# Antibody substitutions against bile acid 7-alpha dehydratase

A tyrosine on a loop of bile acid 7-alpha dehydratase, from Actinomycetes, meets both chains of the starting antibody Fv. Its ring offers a surface for packing, and its hydroxyl can form hydrogen bonds.

Target: MDLEAVESIRSLKYRYLRSLDLKQWDEFADTFTPDATGDYGSPSGGMPLRFTGRDAIVDYMRSALSANIITVHVATHPEIEVDGETATGSWCLEDTVIVPEYRVLIRGAAYYRDRYRRDDGRWRIAHTGYERIFEATMSLDALPGFTLTANRWAPAESA

Starting Fv: VH: QVQLVESGGGVVQPGRSLRLSCAASGFTVSDYYMHWVRQAPGKGLEWVAVIMSRVDTTYSVDSVKGRFTISRDNSKNTLFLQMNSLRAEDTAVYYCAKESSKTSIYKGLDVWGQGTTVTVSS VL: QSVLTQPPSVSAAPGQKVTISCSGSSSSVLLFGPSWYQQLPGTAPKLLIYDTSKRPSGIPDRFSGSKSGTSTTLGITGLQTGDEADYYCGTSGYRSPGIVFGGGTKLTVL

Structure prediction before any mutation:
Amino acid sequence: MDLEAVESIRSLKYRYLRSLDLKQWDEFADTFTPDATGDYGSPSGGMPLRFTGRDAIVDYMRSALSANIITVHVATHPEIEVDGETATGSWCLEDTVIVPEYRVLIRGAAYYRDRYRRDDGRWRIAHTGYERIFEATMSLDALPGFTLTANRWAPAESA
Amino acid sequence: QVQLVESGGGVVQPGRSLRLSCAASGFTVSDYYMHWVRQAPGKGLEWVAVIMSRVDTTYSVDSVKGRFTISRDNSKNTLFLQMNSLRAEDTAVYYCAKESSKTSIYKGLDVWGQGTTVTVSS
Amino acid sequence: QSVLTQPPSVSAAPGQKVTISCSGSSSSVLLFGPSWYQQLPGTAPKLLIYDTSKRPSGIPDRFSGSKSGTSTTLGITGLQTGDEADYYCGTSGYRSPGIVFGGGTKLTVL
């Protein structure tokens, strides 16, 4: 068991999730190999979200997670297998998405099935994708008294 | 002035190909999701295809998947629809349209062209 | 089994008020910014309402939009003969790049 590689891959995945949630797109891009692929499934019966190339993944996520959308992605209990300069990982994801403009709360869970590659001593994501166990939506109008008392992404209309 | 102008429509036989163009002015095509929407004679609106802003990711309705390809040429500020293996049910007026939002969340098609007519008949 | 269902026609007299309904097949269909389009005879569609209730510049405030449950509604007050047209609702799902249109409603102004 290569414990140093396993710890590096855990740190890599945490950086992927954090940079996505904090909209740190340059750091998010750096978690991928240039030829990375993505498969985020077909949310709520929509079109398949499959991407070829780091730039396609990053540009999609930047567009989809506009300044108004709140996300928190939490991934746990990884199973990581290292084989030389490649590795695989399984992660349980729970996520929360709040879309204030449309007054929607989305909750879901999925399992990631990732592939990693080490190039020049650095581990990066060569493939990331998940299949949803569930995804559920709720109108915030159905939650009397729900108030966002903090929103990092609120439009700049403060006074 | 923001404008979209379609061209390339015509009468073709089934199985043939046709390429539609949509010239944009007053805005940069690659900044927005761009769509093709069609309307068969006497029928309602049917969404056909979209190309995402700044990337070449596209989606299309199942009935045209594998036959129609949406694309753009950013140097000419022009949107295209390549239509292969045309069928009688593809007969329609084809509109190009600009999405109002620069994000993936749909907000409405705020600029439409005048339409170009495609007739597929033997 | 349409995802968005509209009545095929509505009518009212000049000066009156009319509403046009658009019913989603489920509550999730209309979560994200339903829109309304006007198509005058022989012309391209024109955006009337986006994001449920917002009007583009140049659309008079006698056009209104609302949403409740699985339905969205276009309201038109002070009807004019020039409002005689086909009206379409439209929507997409979360992160879905495609658009679903309703079947259209023909408004006749008597």

That tyrosine is target Y102, with each chain numbered sequentially rather than by an antibody scheme. All structures and binding changes here are computed predictions, not measurements.

## Heavy-chain E99K, light-chain L31D

What comes of reversing a CDR-H3 charge and adding one to CDR-L1? Predicted binding improves greatly, making this the current lead. Heavy-chain position 99 has no stable target contact either way, while light-chain D31 keeps the leucine's contact with target V104 but loses T137.

The pose shifts: heavy-chain Y33 and T57 reach target S63 and A56, and CDR-H3 gives up some packing. Repositioning may explain the gain, though neither substitution can be credited alone.

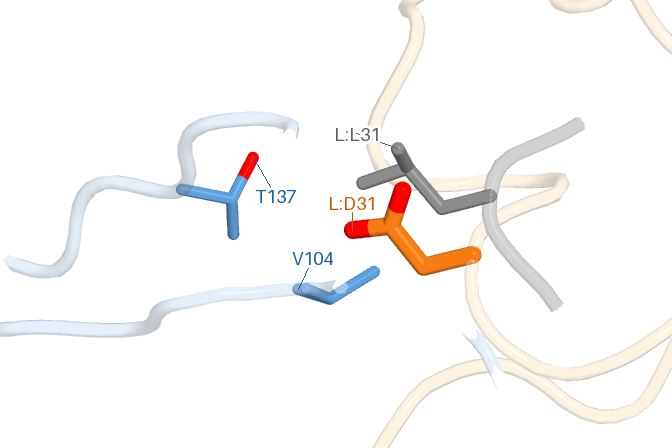
Light-chain L31D, old side chain gray and new orange, with target V104 and T137 in blue. Dashes in these pictures mark polar contacts in a single prediction; some don't hold up in repeat predictions, and the text doesn't count them.

## Heavy-chain R54Y

Does this CDR-H2 position prefer tyrosine? Predicted binding is essentially unchanged, so the current lead stays. Arginine forms a salt bridge with target D59 but sits near positive R62, whereas tyrosine only grazes D59. The lost attraction and repulsion may cancel.

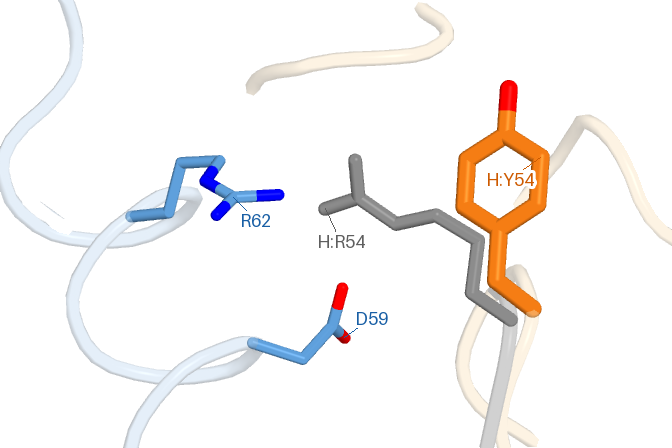
Heavy-chain R54Y with target D59 and R62.

## Heavy-chain S104N

How does an amide fare in CDR-H3? It ranks about the same and is not kept. Serine brushes target S63 and S66, and asparagine extends that to E101 and Y102, probably too lightly to matter.

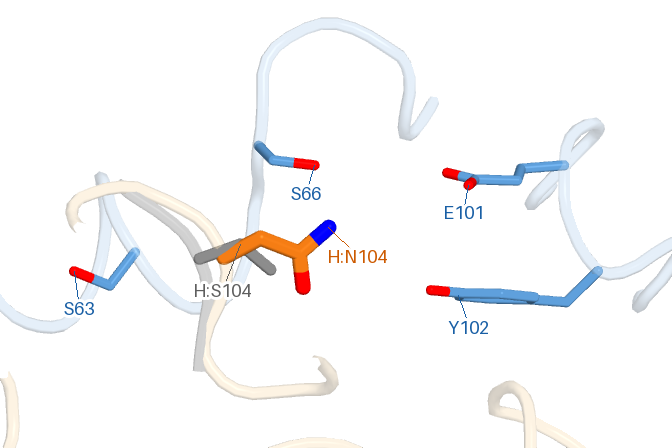
Heavy-chain S104N with target S63, S66, E101 and Y102.

## Light-chain G93L

What if this CDR-L3 glycine gains a side chain? The modelled interface improves, and the variant becomes the current lead. Glycine has no lasting target contact and leucine merely skims target S44 and G45, so contacts explain little. Leucine might restrict the loop's flexibility.

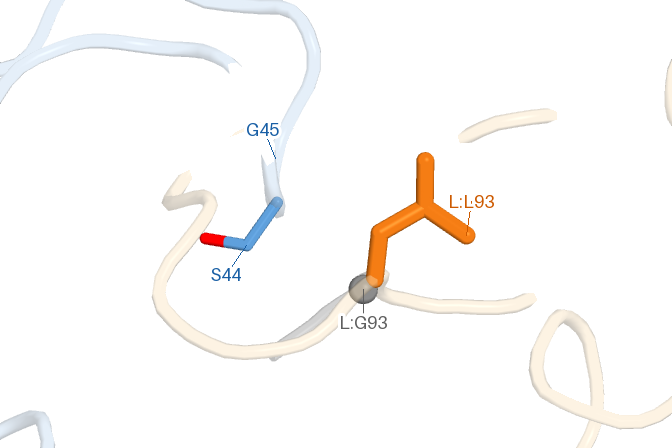
Light-chain G93L with target S44 and G45.

## Heavy-chain M52L, light-chain D51R

What do a branched CDR-H2 residue and a reversed CDR-L2 charge do? Predicted binding is reduced, and both are dropped. Light-chain R51 turns repulsion with target E101 into a salt bridge but loses aspartate's hydrogen bond to Y102. Heavy-chain L52 scarcely reaches target D59 and Y60, which methionine rests against. Those losses may outweigh the new charge pair.

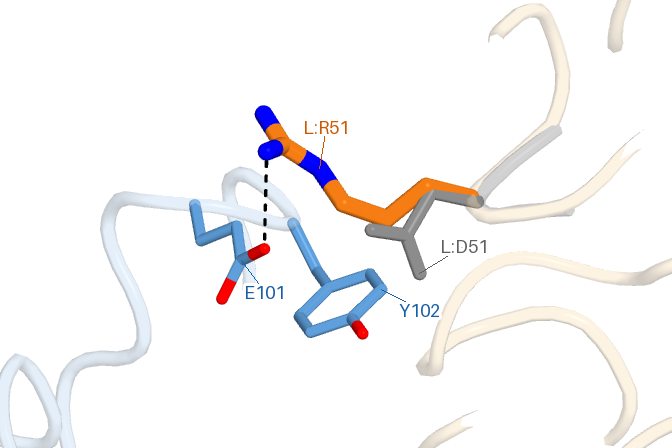
Light-chain D51R with target E101 and Y102.

## Light-chain Y94F/S96R

Does CDR-L3 respond to losing a ring hydroxyl and gaining an arginine? The ranking hardly moves, and neither is retained. Phenylalanine keeps tyrosine's contacts with target I106 and E135, adding L65 and V97. The new arginine meets target L49 as light-chain R95 leaves it, perhaps an even exchange.

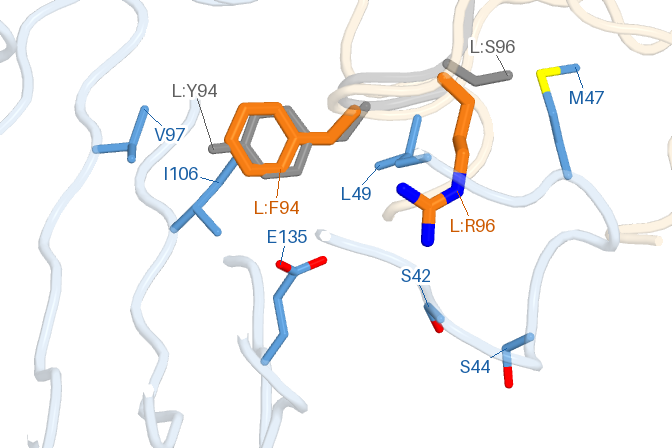
Light-chain Y94F/S96R with target residues including L49, V97, I106 and E135.

## Heavy-chain I105E, light-chain F32W

What about an acid in CDR-H3 and a larger ring in CDR-L1? The pair ranks far worse and is discarded. In the current lead, heavy-chain I105 lies against target S63 and A64, with a backbone hydrogen bond to S63. Light-chain F32 nestles among target V99, Y102 and I106. The variant cannot be placed reliably, so buried charge and crowding remain guesses.

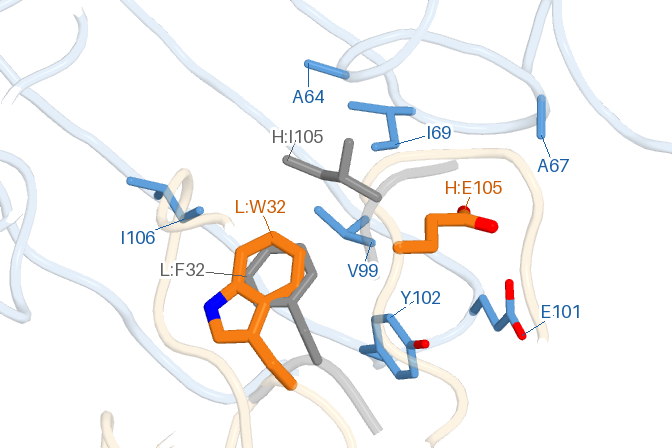
Light-chain F32W and heavy-chain I105E with target residues including A64, V99, Y102 and I106.

## Heavy-chain Y59M, light-chain G98S

How do methionine in CDR-H2 and serine in CDR-L3 fare? Together they are predicted to boost binding, and both join the current lead. Heavy-chain M59 retains tyrosine's contact with target F51 and adds M47, while light-chain position 98 still only grazes that target methionine. A flexible, nonpolar side chain plausibly suits this patch, though its effect is not isolated.

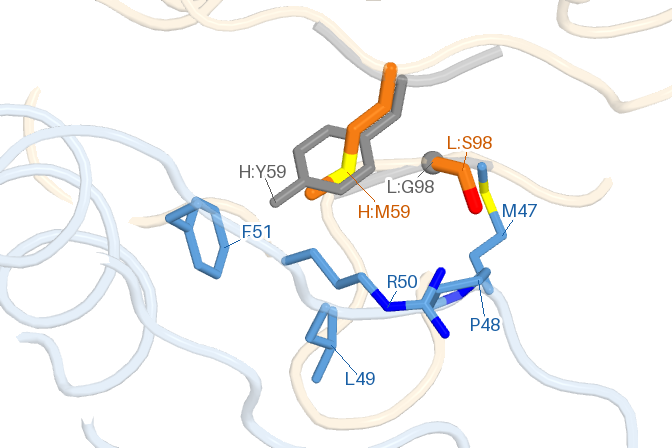
Heavy-chain Y59M and light-chain G98S with target M47 through F51.

## Light-chain Y94M/R95G

What happens when CDR-L3 gives up a ring and a charge? Predicted binding is about unchanged, and the current lead stands. Methionine preserves packing with target I106 and E135 and adds S44. Glycine keeps the backbone hydrogen bond to target Y60 but loses arginine's bonds to Y40, Y130 and E135. Relief from repulsion by target R132 may compensate.

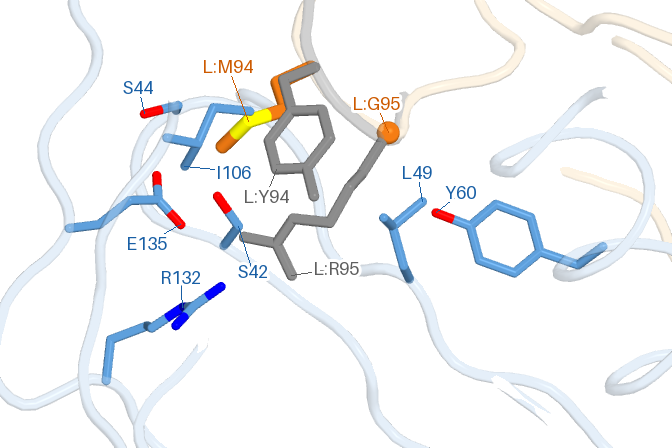
Light-chain Y94M/R95G with target residues including Y60, I106, R132 and E135.

## Heavy-chain S53D, light-chain R95K

Do aspartate in CDR-H2 and lysine in CDR-L3 alter the ranking? Not appreciably, and neither is adopted. Aspartate replaces serine's hydrogen bond to target D59 with a nearby like charge. Lysine retains the salt bridge to target E135 but loses hydrogen bonds to Y40 and Y130. The contacts do not explain why this costs so little.

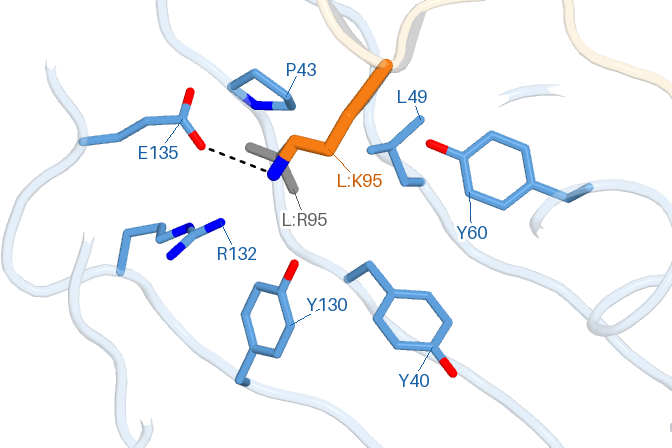
Light-chain R95K with target residues including Y40, Y130, R132 and E135.

## Light-chain G33D/Y94R

What follows from adding opposite charges to CDR-L1 and CDR-L3? The modelled interface deteriorates, so the pair is set aside. Aspartate, like glycine, just skims target Y102, and arginine gains a salt bridge to E135. However, CDR-H3 loses hydrogen bonds to target S63 and A64, and light-chain F32 leaves target I106, which may account for the decline.

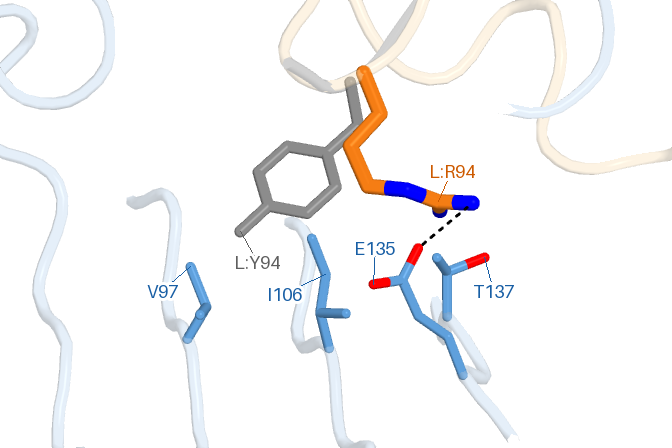
Light-chain Y94R with target V97, I106, E135 and T137.

## Heavy-chain Y33H

Does ring size matter in CDR-H1? Predicted binding holds roughly level, and tyrosine stays. Histidine loses the hydrogen bond to target D59 and most contact with S63. A new backbone hydrogen bond from heavy-chain T103 to target S63 may help offset this.

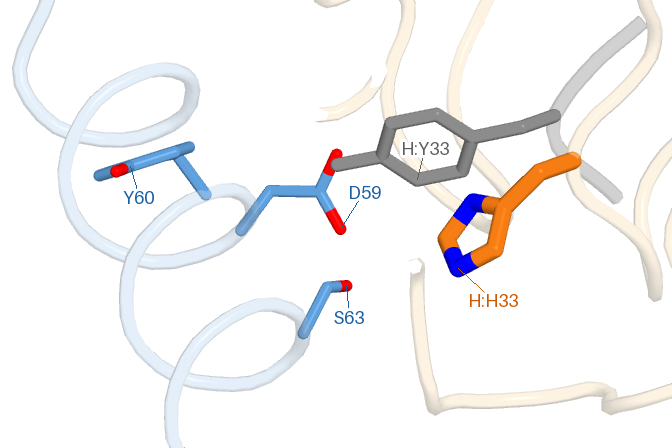
Heavy-chain Y33H with target D59, Y60 and S63.

## Heavy-chain T103E, light-chain F32L

How do glutamate in CDR-H3 and leucine in CDR-L1 combine? They are predicted to diminish binding and are not carried forward. Heavy-chain position 103 stays at the fringe of target R62, S63 and S66. Leucine keeps phenylalanine's contact with target Y102 but loses V99 and I106, a plausible cause that this paired trial cannot confirm.

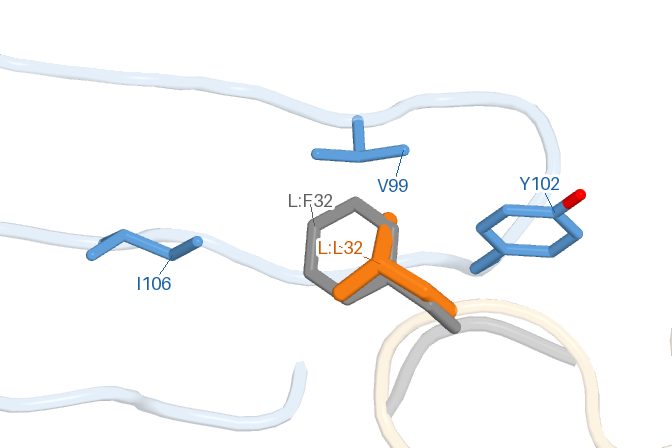
Light-chain F32L with target V99, Y102 and I106.

## Light-chain P97L

What does replacing the CDR-L3 proline do? The variant ranks alongside the current lead, which is retained. Proline brushes target L49, while leucine settles against Y60. Heavy-chain W47 and M59 lose target M47 and F51 respectively, possibly cancelling that gain.

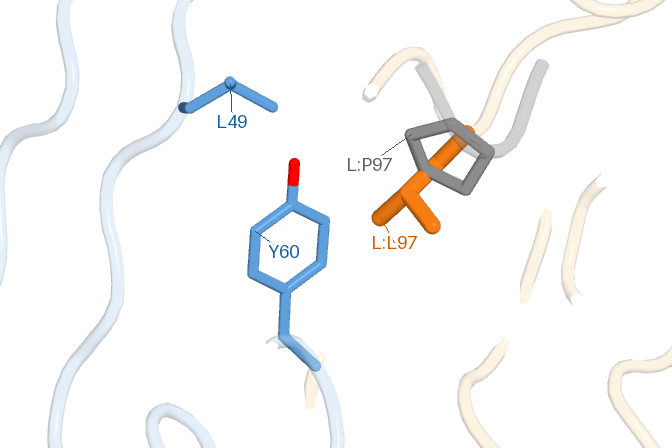
Light-chain P97L with target L49 and Y60.

## Heavy-chain E99K/Y59M, light-chain L31D/G93L/G98S

The best design overall carries these substitutions and ranks far better than the start, with moderate confidence in its predicted interface.

Final Fv: VH: QVQLVESGGGVVQPGRSLRLSCAASGFTVSDYYMHWVRQAPGKGLEWVAVIMSRVDTTMSVDSVKGRFTISRDNSKNTLFLQMNSLRAEDTAVYYCAKKSSKTSIYKGLDVWGQGTTVTVSS VL: QSVLTQPPSVSAAPGQKVTISCSGSSSSVLDFGPSWYQQLPGTAPKLLIYDTSKRPSGIPDRFSGSKSGTSTTLGITGLQTGDEADYYCGTSLYRSPSIVFGGGTKLTVL

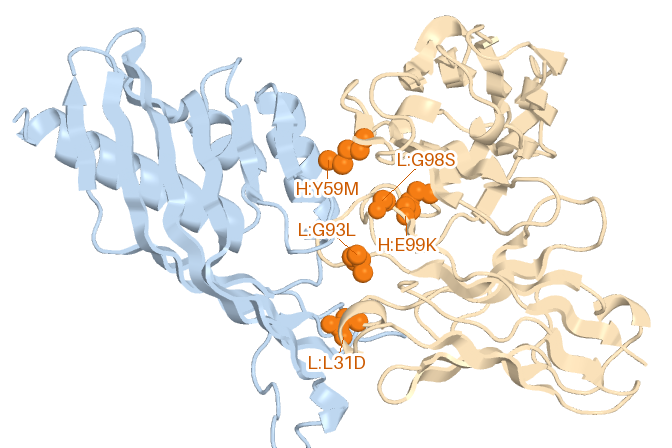
The final complex, target pale blue and binder pale orange, with side chains that differ from the start as orange spheres.

## What this target wants

The predictions favor a medium-sized aromatic, light-chain F32, against target V99, Y102 and I106. Nearby, light-chain D51 hydrogen-bonds to target Y102, while heavy-chain K107 and light-chain K54 pair with target E101. Flexible, nonpolar heavy-chain M52 and M59 cover target M47, F51 and Y60, and heavy-chain I105 and Y106 supply packing and hydrogen bonds at target S63 and A64.

Light-chain L93 is favored despite little contact, as is heavy-chain K99 together with light-chain D31. Light-chain position 94 accepts aromatics or methionine, and light-chain R95 appears replaceable despite its polar network.

The predictions disfavor the pairs that resize light-chain F32, put glutamate at heavy-chain 103 or 105, or introduce arginine at light-chain 51 or 94, although no single substitution can be blamed. A new salt bridge seems a poor trade here when existing packing and hydrogen bonds are lost.